Mutating a nanobody against Sesquipedalian

The target is Sesquipedalian from Anaeramoeba flamelloides, possibly a single domain of it: MSQQTKTKTKNETKTKEGYLFRKKVIGWKKNYFCLNGVNLTFYESRENKKLLGTIDISEAHMLPETDEKNSKHSFILTLHLPGGKSIKVSTDTQFNRDLWMKHIEENQEQTSEEN

The starting nanobody, numbered sequentially rather than by an antibody scheme: QVQLQESGGGLVQAGGSLRLSCAASGRTSIINKVGWFRKAPGKEREFVAAIFMRSGRTYYADSVKGRFAFSRDNAKNTVYLQMNSLKPEDTAVYYCVATEYYLDGDGGPVFNYYWGQGTQVTVSS

This is the structural model for those sequences.
Amino acid sequence: MSQQTKTKTKNETKTKEGYLFRKKVIGWKKNYFCLNGVNLTFYESRENKKLLGTIDISEAHMLPETDEKNSKHSFILTLHLPGGKSIKVSTDTQFNRDLWMKHIEENQEQTSEEN
Amino acid sequence: QVQLQESGGGLVQAGGSLRLSCAASGRTSIINKVGWFRKAPGKEREFVAAIFMRSGRTYYADSVKGRFAFSRDNAKNTVYLQMNSLKPEDTAVYYCVATEYYLDGDGGPVFNYYWGQGTQVTVSS
């Protein structure tokens, strides 16, 4: 597999999906998230595709945090959205949180270059 | 590793100005973005501003647009945030965050974040 260039690439992969814990008023709930382009859509589960919401991430700004006292929700990612809205998700590994961040940033960068 | 040192916080009256600094040291050549986040008592940490280092493109939260502006001194590996027309609502600890992104020898993505220790900004009425 050839290494991606350091400046710009034609991005053939604009999707990522998987489970994330989504922050509720109290506690966290495991939901299935699908990133396709700038649309981040989340469902009850992979098997039960009850739609819970869709987020336009084109102007989202990410805040990573680490809560070392909570092994299940240690790696937190808040997406700050226009209008003062936000969504908070978490993972149990830094790698998984950072991989989501990478995919979101890549899709934001692709949209910005086209504008 | 990258180390970040914030400075420039302090106490200022509403309408005043401060300039925050974020000085980077260590392996700084792979930093692709520098951002500022702030945390006020009783509030969630929130995004303030970011600059992509290669393109120079900047982003600002709606609450600070037109009042805050980036500048930088590449010789010192330092990014500045000029904060004008400060309001009591701007009172917070401000954190600098640097991101790095590169591909490892197998072509796998490597994505790291580095946080500063924070600098207090207090705006009195």

Every structure and binding outcome here comes from prediction, and none from measurement.

1. Q: Binder Asn32 in CDR1 grazes target Glu105, while Tyr113 in CDR3 rests against target Pro64 and Met101. What does N32L+Y113I do? A: The pair is expected to reduce affinity, so the starting nanobody remains the working design. No reliable binding pose emerges. Losing a polar group near the glutamate or changing the fit against the nonpolar patch could be responsible, but the two effects cannot be separated.

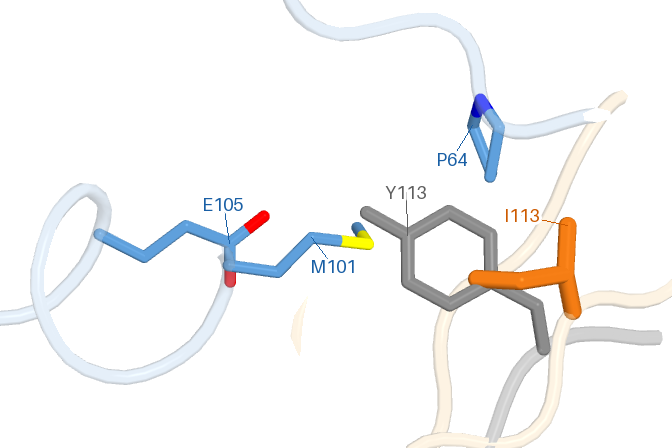
Y113I beside target Pro64, Met101 and Glu105, with the old side chain gray, the new one orange and target residues blue. Throughout, dashed lines are the polar contacts of just the one model drawn; the text counts only contacts that most of the models share.

2. Q: Asp106 in CDR3 has no stable contact with the target. What follows from removing its charge with D106S? A: Predicted affinity stays about the same, and the mutation is not kept. Serine makes no lasting contact either, which may explain the indifference, although the pose shifts and the backbone of binder Phe111 gains a hydrogen bond to target Asp98.

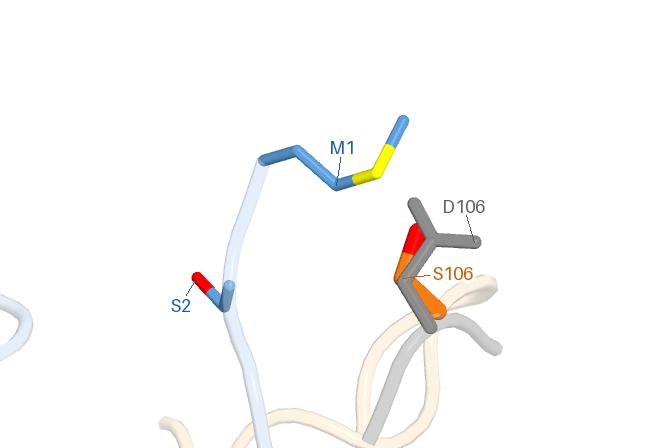
D106S with target Met1 and Ser2, the old binder laid onto the new pose.

3. Q: Thr99, also in CDR3, likewise lacks a steady partner on the target. How does T99I fare? A: It is expected to enhance affinity greatly and joins the working design. Ile99 only brushes target His61, but the pose shifts. Binder Lys33 now hydrogen-bonds to target Gln108, binder Phe52 packs against that same glutamine, and binder Tyr59 bonds to the backbone of target Ala60. The benefit therefore seems largely indirect, arising from how the nanobody sits.

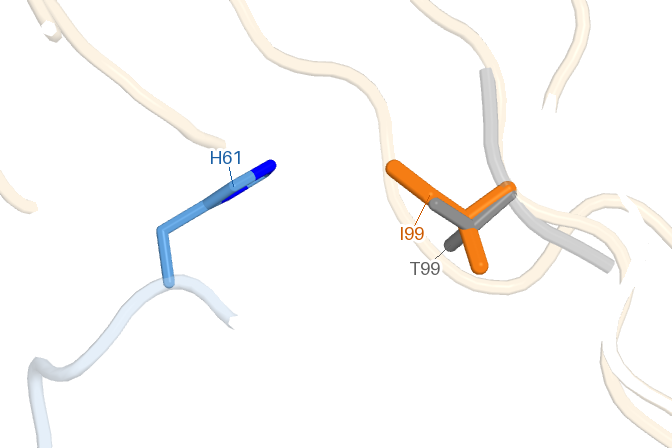
T99I near target His61, the old binder laid onto the new pose.

4. Q: Binder Asn32 now lightly touches Glu105 and Glu109 on a target helix. What happens with the shorter polar side chain of N32S? A: A large drop in affinity is predicted, and Asn32 stays. The nanobody can no longer be placed with confidence. Serine may be too short to reach the glutamates in this particular pose, though such faint contacts hardly explain so large an effect.

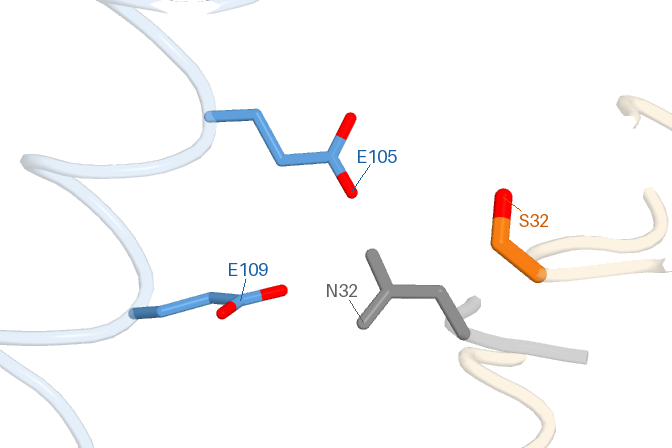
N32S beside target Glu105 and Glu109.

5. Q: Tyr59 in CDR2 lies against target Glu59, Ala60 and His61 and hydrogen-bonds to the Ala60 backbone. Leu103 in CDR3 leans on target Lys102. What comes of Y59S+L103G? A: Together they are expected to reduce affinity sharply, and neither is carried forward. There is no trustworthy pose to inspect. Both mutations strip away packing surface, and glycine may also loosen the loop, but the share of each is unknown.

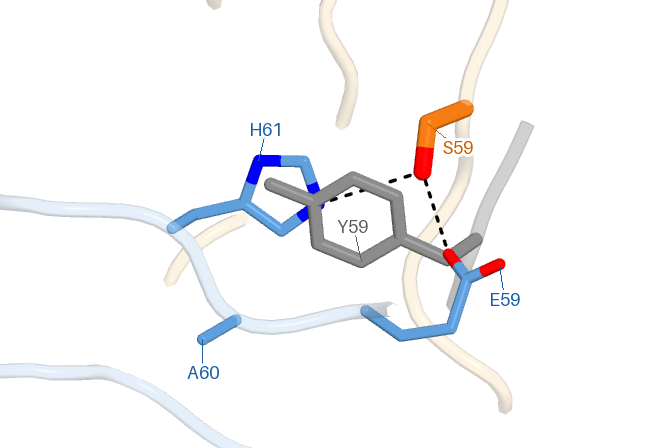
Y59S with target Glu59, Ala60 and His61.

6. Q: Ser55 in CDR2 sits against target Ser112. How does the interface respond to S55D? A: This mutation is expected to reduce affinity and is set aside. Asp55 holds no steady contact, and binder Tyr59 loses both its packing and its hydrogen bond at target Ala60. The target's sequence around Ser112 is rich in glutamates, so an added negative charge may be repelled, disturbing the rest of CDR2.

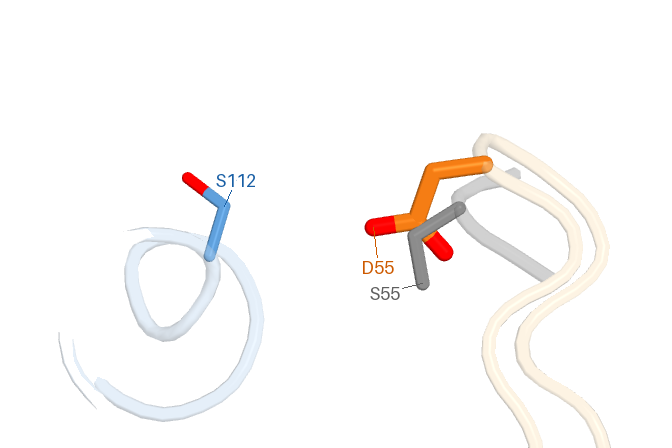
S55D near target Ser112.

7. Q: In CDR3, Tyr101 packs against target Glu105, and Pro109 against target Asp98 and Lys102. What if Y101N+P109Y removes one aromatic ring and adds another? A: Modelled affinity falls steeply, leaving the working design as it is. No dependable pose is found. Proline may hold the loop in a shape that fits the target helix, and asparagine offers less surface than tyrosine, but either mutation could account for the loss.

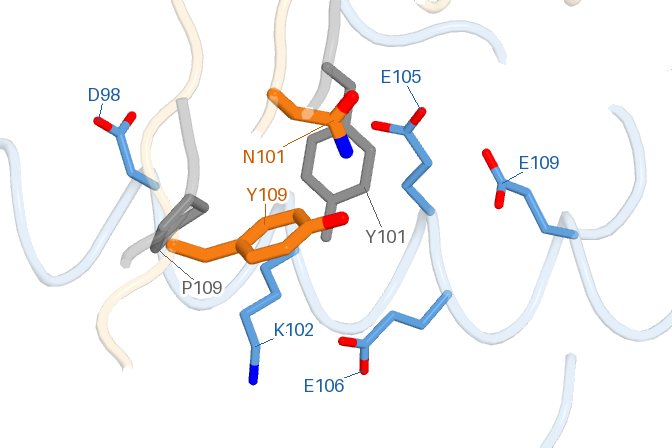
Y101N+P109Y with target Asp98, Lys102, Glu105, Glu106 and Glu109.

8. Q: Binder Ile99 makes only glancing contact with target His61. What does I99N, a polar replacement of similar size, bring? A: It is expected to enhance affinity, and Asn99 enters the working design. The new side chain just reaches target Glu105. An amide may suit these polar surroundings, yet the contacts offer little explanation, and polarity alone cannot be the rule, since the original threonine is polar too.

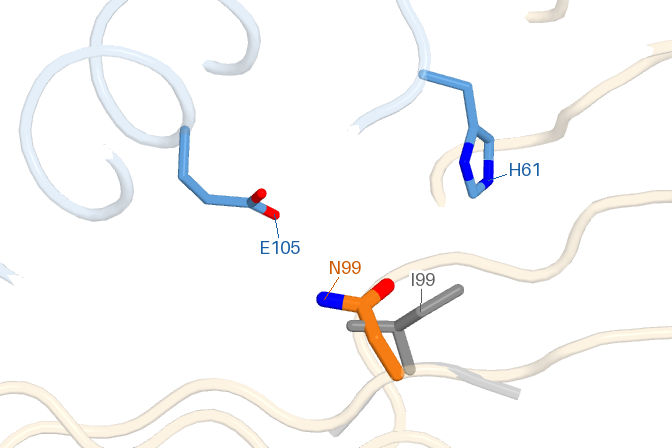
I99N with target His61 and Glu105.

9. Q: Binder Leu103 still rests on target Lys102. What is the effect of L103Y? A: The mutation is expected to reduce affinity severely, so leucine is retained. The prediction settles on no convincing pose. Leucine can lie along the hydrocarbon part of a lysine side chain, and while position 103 is in contact with the target, a larger, rigid ring may not fit.

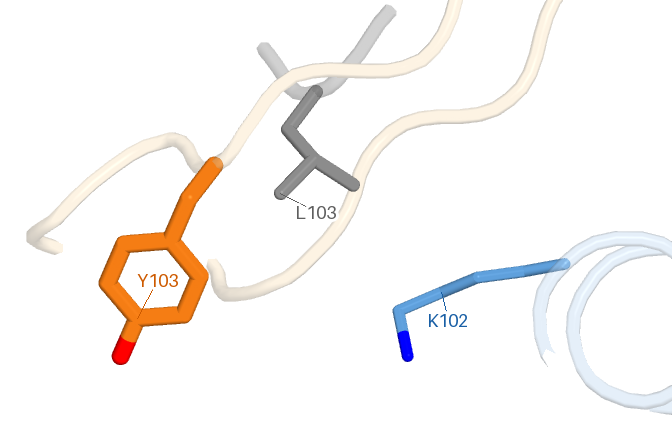
L103Y beside target Lys102.

10. Q: Gly108 in CDR3 makes no consistent contact with the target. What does the long, charged side chain of G108R do? A: Affinity is expected to be essentially unchanged, and glycine stays. Arg108 does reach target Phe95 and packs against it. Arginine often pairs well with aromatic rings, but here the gain may be offset by the cost of ordering a flexible side chain.

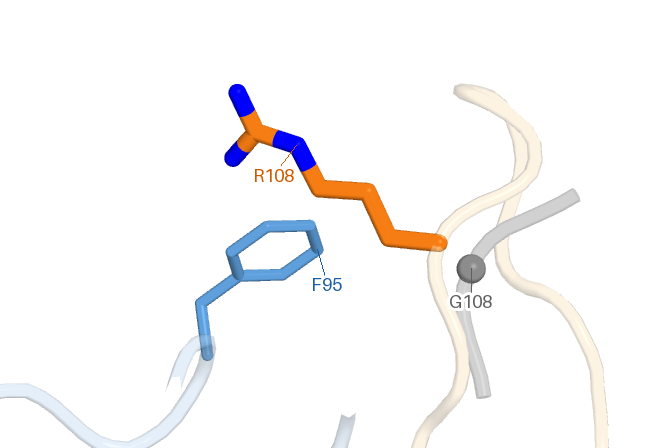
G108R next to target Phe95.

11. Q: Binder Asn32 now hydrogen-bonds to target Glu105, and Phe111 in CDR3 lies across target Met101, Lys102 and Glu105. Where does N32H+F111T lead? A: To a large predicted reduction in affinity, and both mutations are dropped. The pose becomes uncertain. Threonine probably cannot cover the helix face as a phenyl ring does, and histidine may not reproduce the hydrogen bond, although this design isolates neither effect.

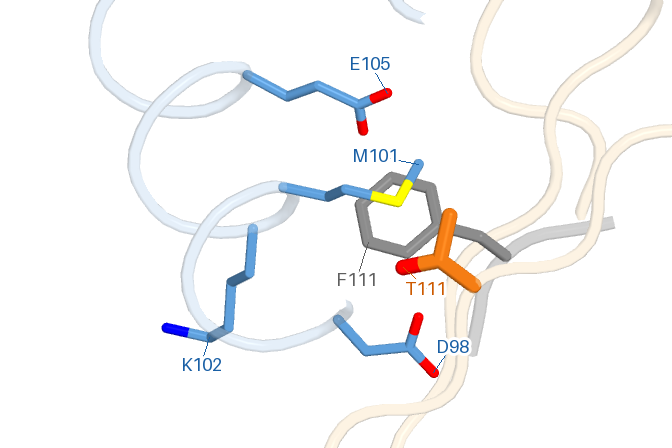
F111T with target Asp98, Met101, Lys102 and Glu105.

12. Q: Ala50 in CDR2 is just within reach of target His61. What happens when A50Q lengthens it? A: The change is expected to reduce affinity markedly, and alanine remains. Gln50 packs against target His61 and hydrogen-bonds to both it and the Ala60 backbone, but its neighbours rearrange. Binder Arg57 trades a bond to the backbone of target Ser58 for one to that of Thr111, while binder Tyr59 leaves target Ala60 and picks up Ser58. Glutamine probably crowds this spot, at a cost its new bonds do not repay.

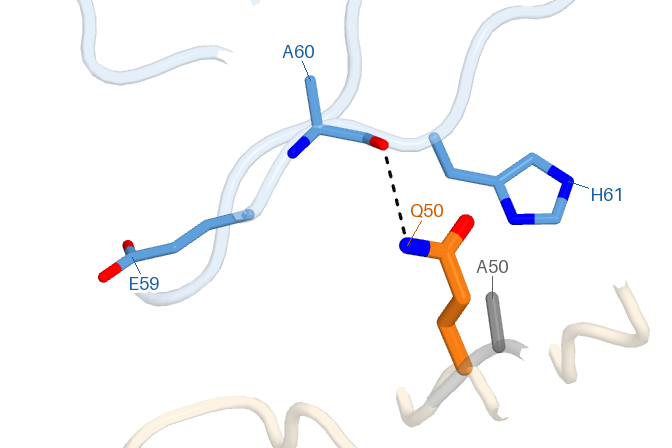
A50Q with target Glu59, Ala60 and His61.

13. Q: Lys33 in CDR1 forms a salt bridge with target Glu105 and a hydrogen bond to target Gln108, whereas Gly56 in CDR2 has no regular partner. How does K33E+G56A turn out? A: Much weaker binding is predicted, and the pair is discarded. No credible pose results. The likeliest cause is that Glu33 turns attraction to target Glu105 into repulsion, though a contribution from G56A cannot be excluded.

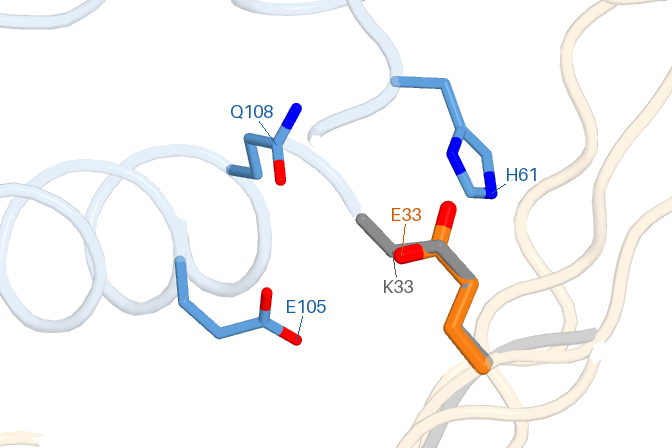
K33E with target His61, Glu105 and Gln108, the variant laid onto the earlier design's pose.

14. Q: Binder Lys33 has those same partners, and binder Tyr113 packs against target Leu63, Pro64 and Met101 while hydrogen-bonding to the Met62 backbone. What about K33R+Y113A? A: This pair is expected to enhance affinity, and both mutations pass into the working design. Arg33 preserves the links to target Glu105 and Gln108, while Ala113 touches only target Pro64. New hydrogen bonds join binder Tyr59 to target His61, binder Asn99 to the target's Met62 backbone, and the binder's Phe111 backbone to target Asp98. Binder Phe37 lets go of target Leu63, and Tyr59 of target Ala60. Removing the ring may let Asn99 take over its backbone bond, but neither mutation can be credited alone.

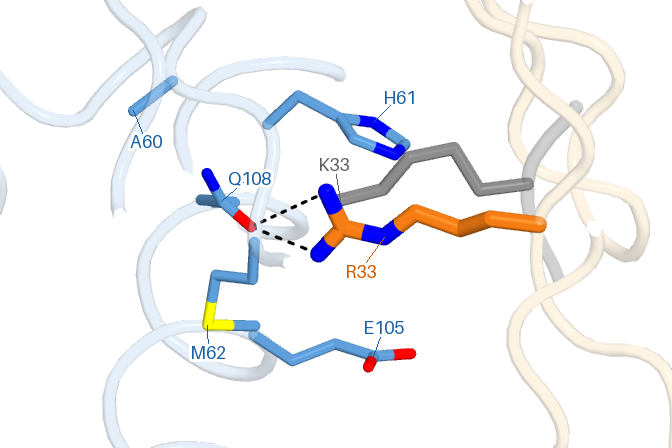
K33R with target Ala60, His61, Met62, Glu105 and Gln108.

15. Q: In CDR3, Gly105 has no lasting target contact and Gly108 skims target Phe95. What results from G105S+G108R? A: Little change in affinity is expected, so both glycines are kept. Ser105 finds no partner, and Arg108 again lies against Phe95. Binder Arg33 gains packing with target His61, while binder Pro109 loses it with target Asp98. This stretch of the loop appears to tolerate these side chains without profiting from them.

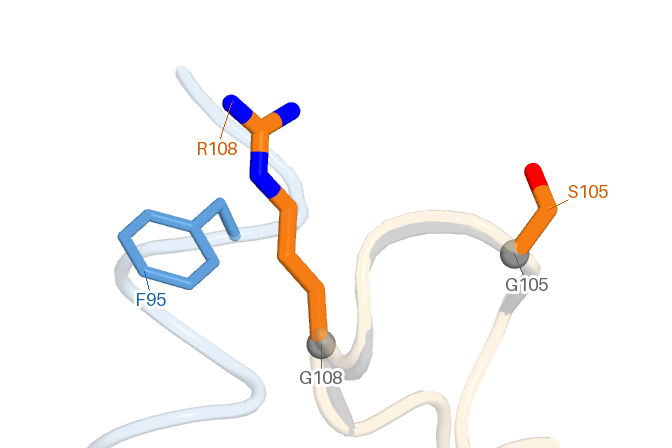
G105S+G108R with target Phe95.

16. Q: Binder Tyr59 now packs against target Glu59 and His61 and hydrogen-bonds to the histidine. How does Y59D compare? A: It is expected to reduce affinity, and tyrosine stays. Asp59 keeps no stable contact. Binder Phe52 and Pro109 also part from target Gln108 and Asp98, respectively, although binder Phe37 regains target Leu63. Aspartate probably lacks the ring's reach and surface, and its charge is a poor match for the target's nearby glutamate.

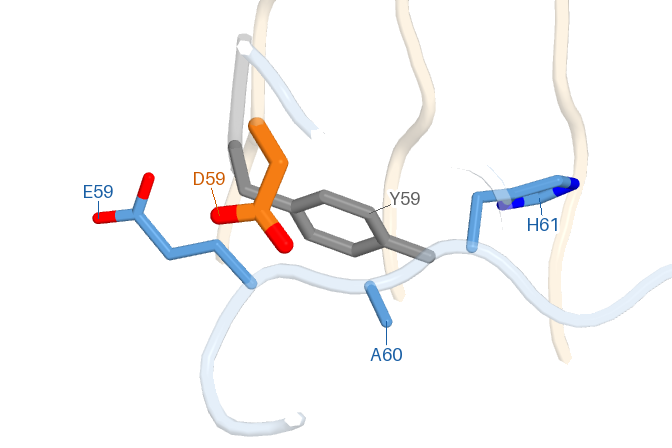
Y59D beside target Glu59, Ala60 and His61.

17. Q: Binder Asn32 hydrogen-bonds to target Glu105. What does N32S do in the present working design? A: This time predicted affinity holds about level, and the mutation is not adopted. Ser32 maintains the bond to Glu105, binder Arg33 packs against target His61, and binder Phe37 and Val97 meet target Leu63. The contrast with design 4 suggests that serine suffices when the surrounding residues position it within reach of the glutamate.

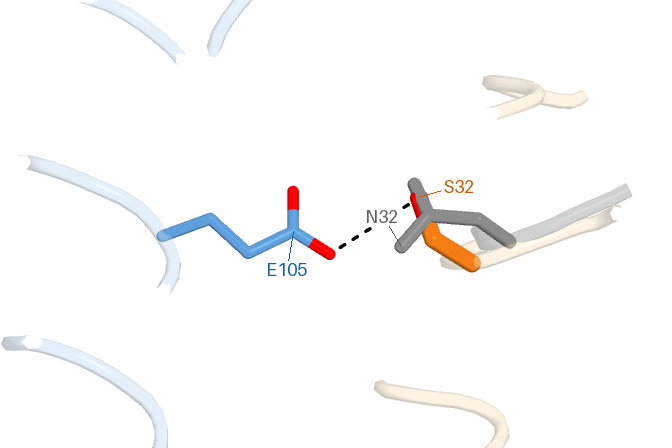
N32S beside target Glu105.

18. Q: Binder Asn99 hydrogen-bonds to the backbone of target Met62. What happens when N99I restores isoleucine? A: No appreciable change in affinity is expected, and Asn99 remains. Binder Ile99 and Phe111 pack against target Pro64, binder Phe37 meets target Leu63, and the Phe111 backbone bonds to target Gln94. In exchange, binder Asn32 and Arg33 lose their hydrogen bonds to target Glu105 and Gln108, and Phe37 leaves target His61. With Arg33 and Ala113 present, these gains and losses seem to cancel.

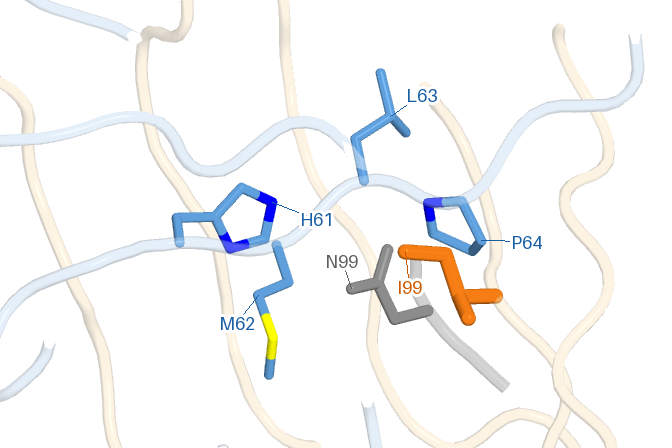
N99I with target His61, Met62, Leu63 and Pro64.

19. Q: Binder Leu103 currently has no persistent contact with the target. How does L103Y fare in this setting? A: It is expected to leave affinity much as it is, and the working design keeps leucine. Tyr103 makes no steady contact either, while binder Arg33 gains packing with target His61 and binder Pro109 loses it with target Asp98. Unlike in design 9, position 103 is no longer against target Lys102, which probably leaves room for the ring.

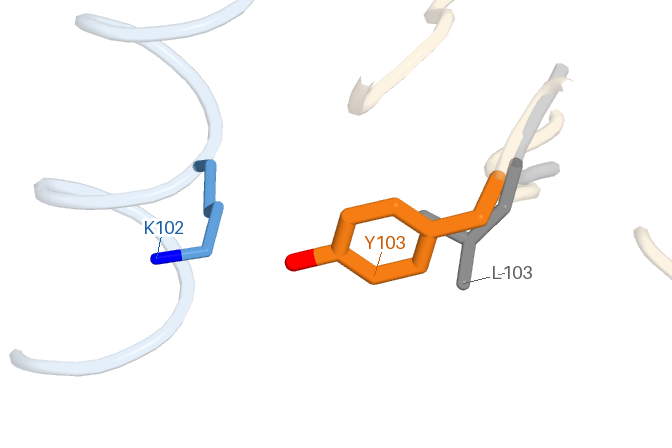
L103Y with target Lys102.

The best design overall is design 14, which carries K33R+T99N+Y113A relative to the start. Its interface is predicted with confidence, and the mutations together are expected to enhance affinity greatly.

Its sequence is: QVQLQESGGGLVQAGGSLRLSCAASGRTSIINRVGWFRKAPGKEREFVAAIFMRSGRTYYADSVKGRFAFSRDNAKNTVYLQMNSLKPEDTAVYYCVANEYYLDGDGGPVFNAYWGQGTQVTVSS

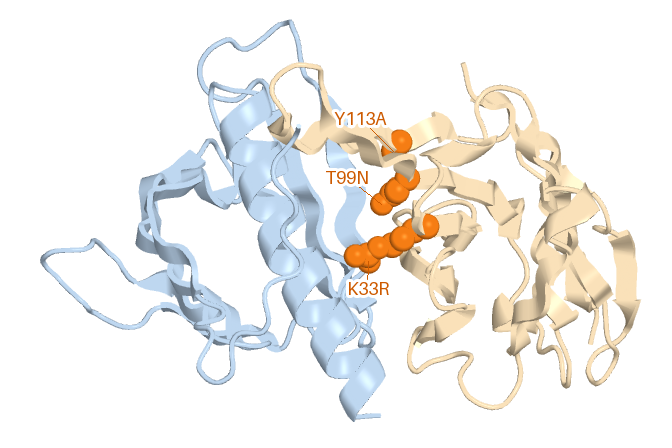
The whole final complex, with the target pale blue, the binder pale orange and the side chains that differ from the start as orange spheres.

Along the target's helix, the predictions favor positive charges and hydrogen-bond donors facing the glutamates. Binder Arg33 pairs with target Glu105 and bonds to Gln108, binder Asn32 adds a hydrogen bond to Glu105, and binder Arg54 pairs with target Glu109. Binder Phe52 and Arg57 engage target Gln108, with the arginine also reaching Ser112. Rings cover the other end of this surface, where binder Tyr101, Pro109 and Phe111 gather around target Lys102 and between them touch Asp98, Leu99 and Met101.

On the target's strands, the predictions favor aromatic packing: binder Tyr59 against target His61, framework Phe37 and Phe47 against target His61 and His80, and framework Trp115 against target Leu63. At the adjoining loops, binder Asp62 and Lys65 hold target Pro82 and Glu59. Binder position 99 does better with asparagine or isoleucine than with threonine, and alanine at 113 is favored in combination with Arg33.

The predictions disfavor acidic residues at binder positions 55 and 59, and probably at 33, as well as glutamine in place of the small Ala50. Designs that remove the CDR3 rings at 101, 109 or 111 also fare badly, though only paired mutations test them. Extra contacts do not by themselves raise predicted affinity, and the same mutation at position 32 or 103 can be costly in one design and neutral in another, so each is best judged in the design that will carry it.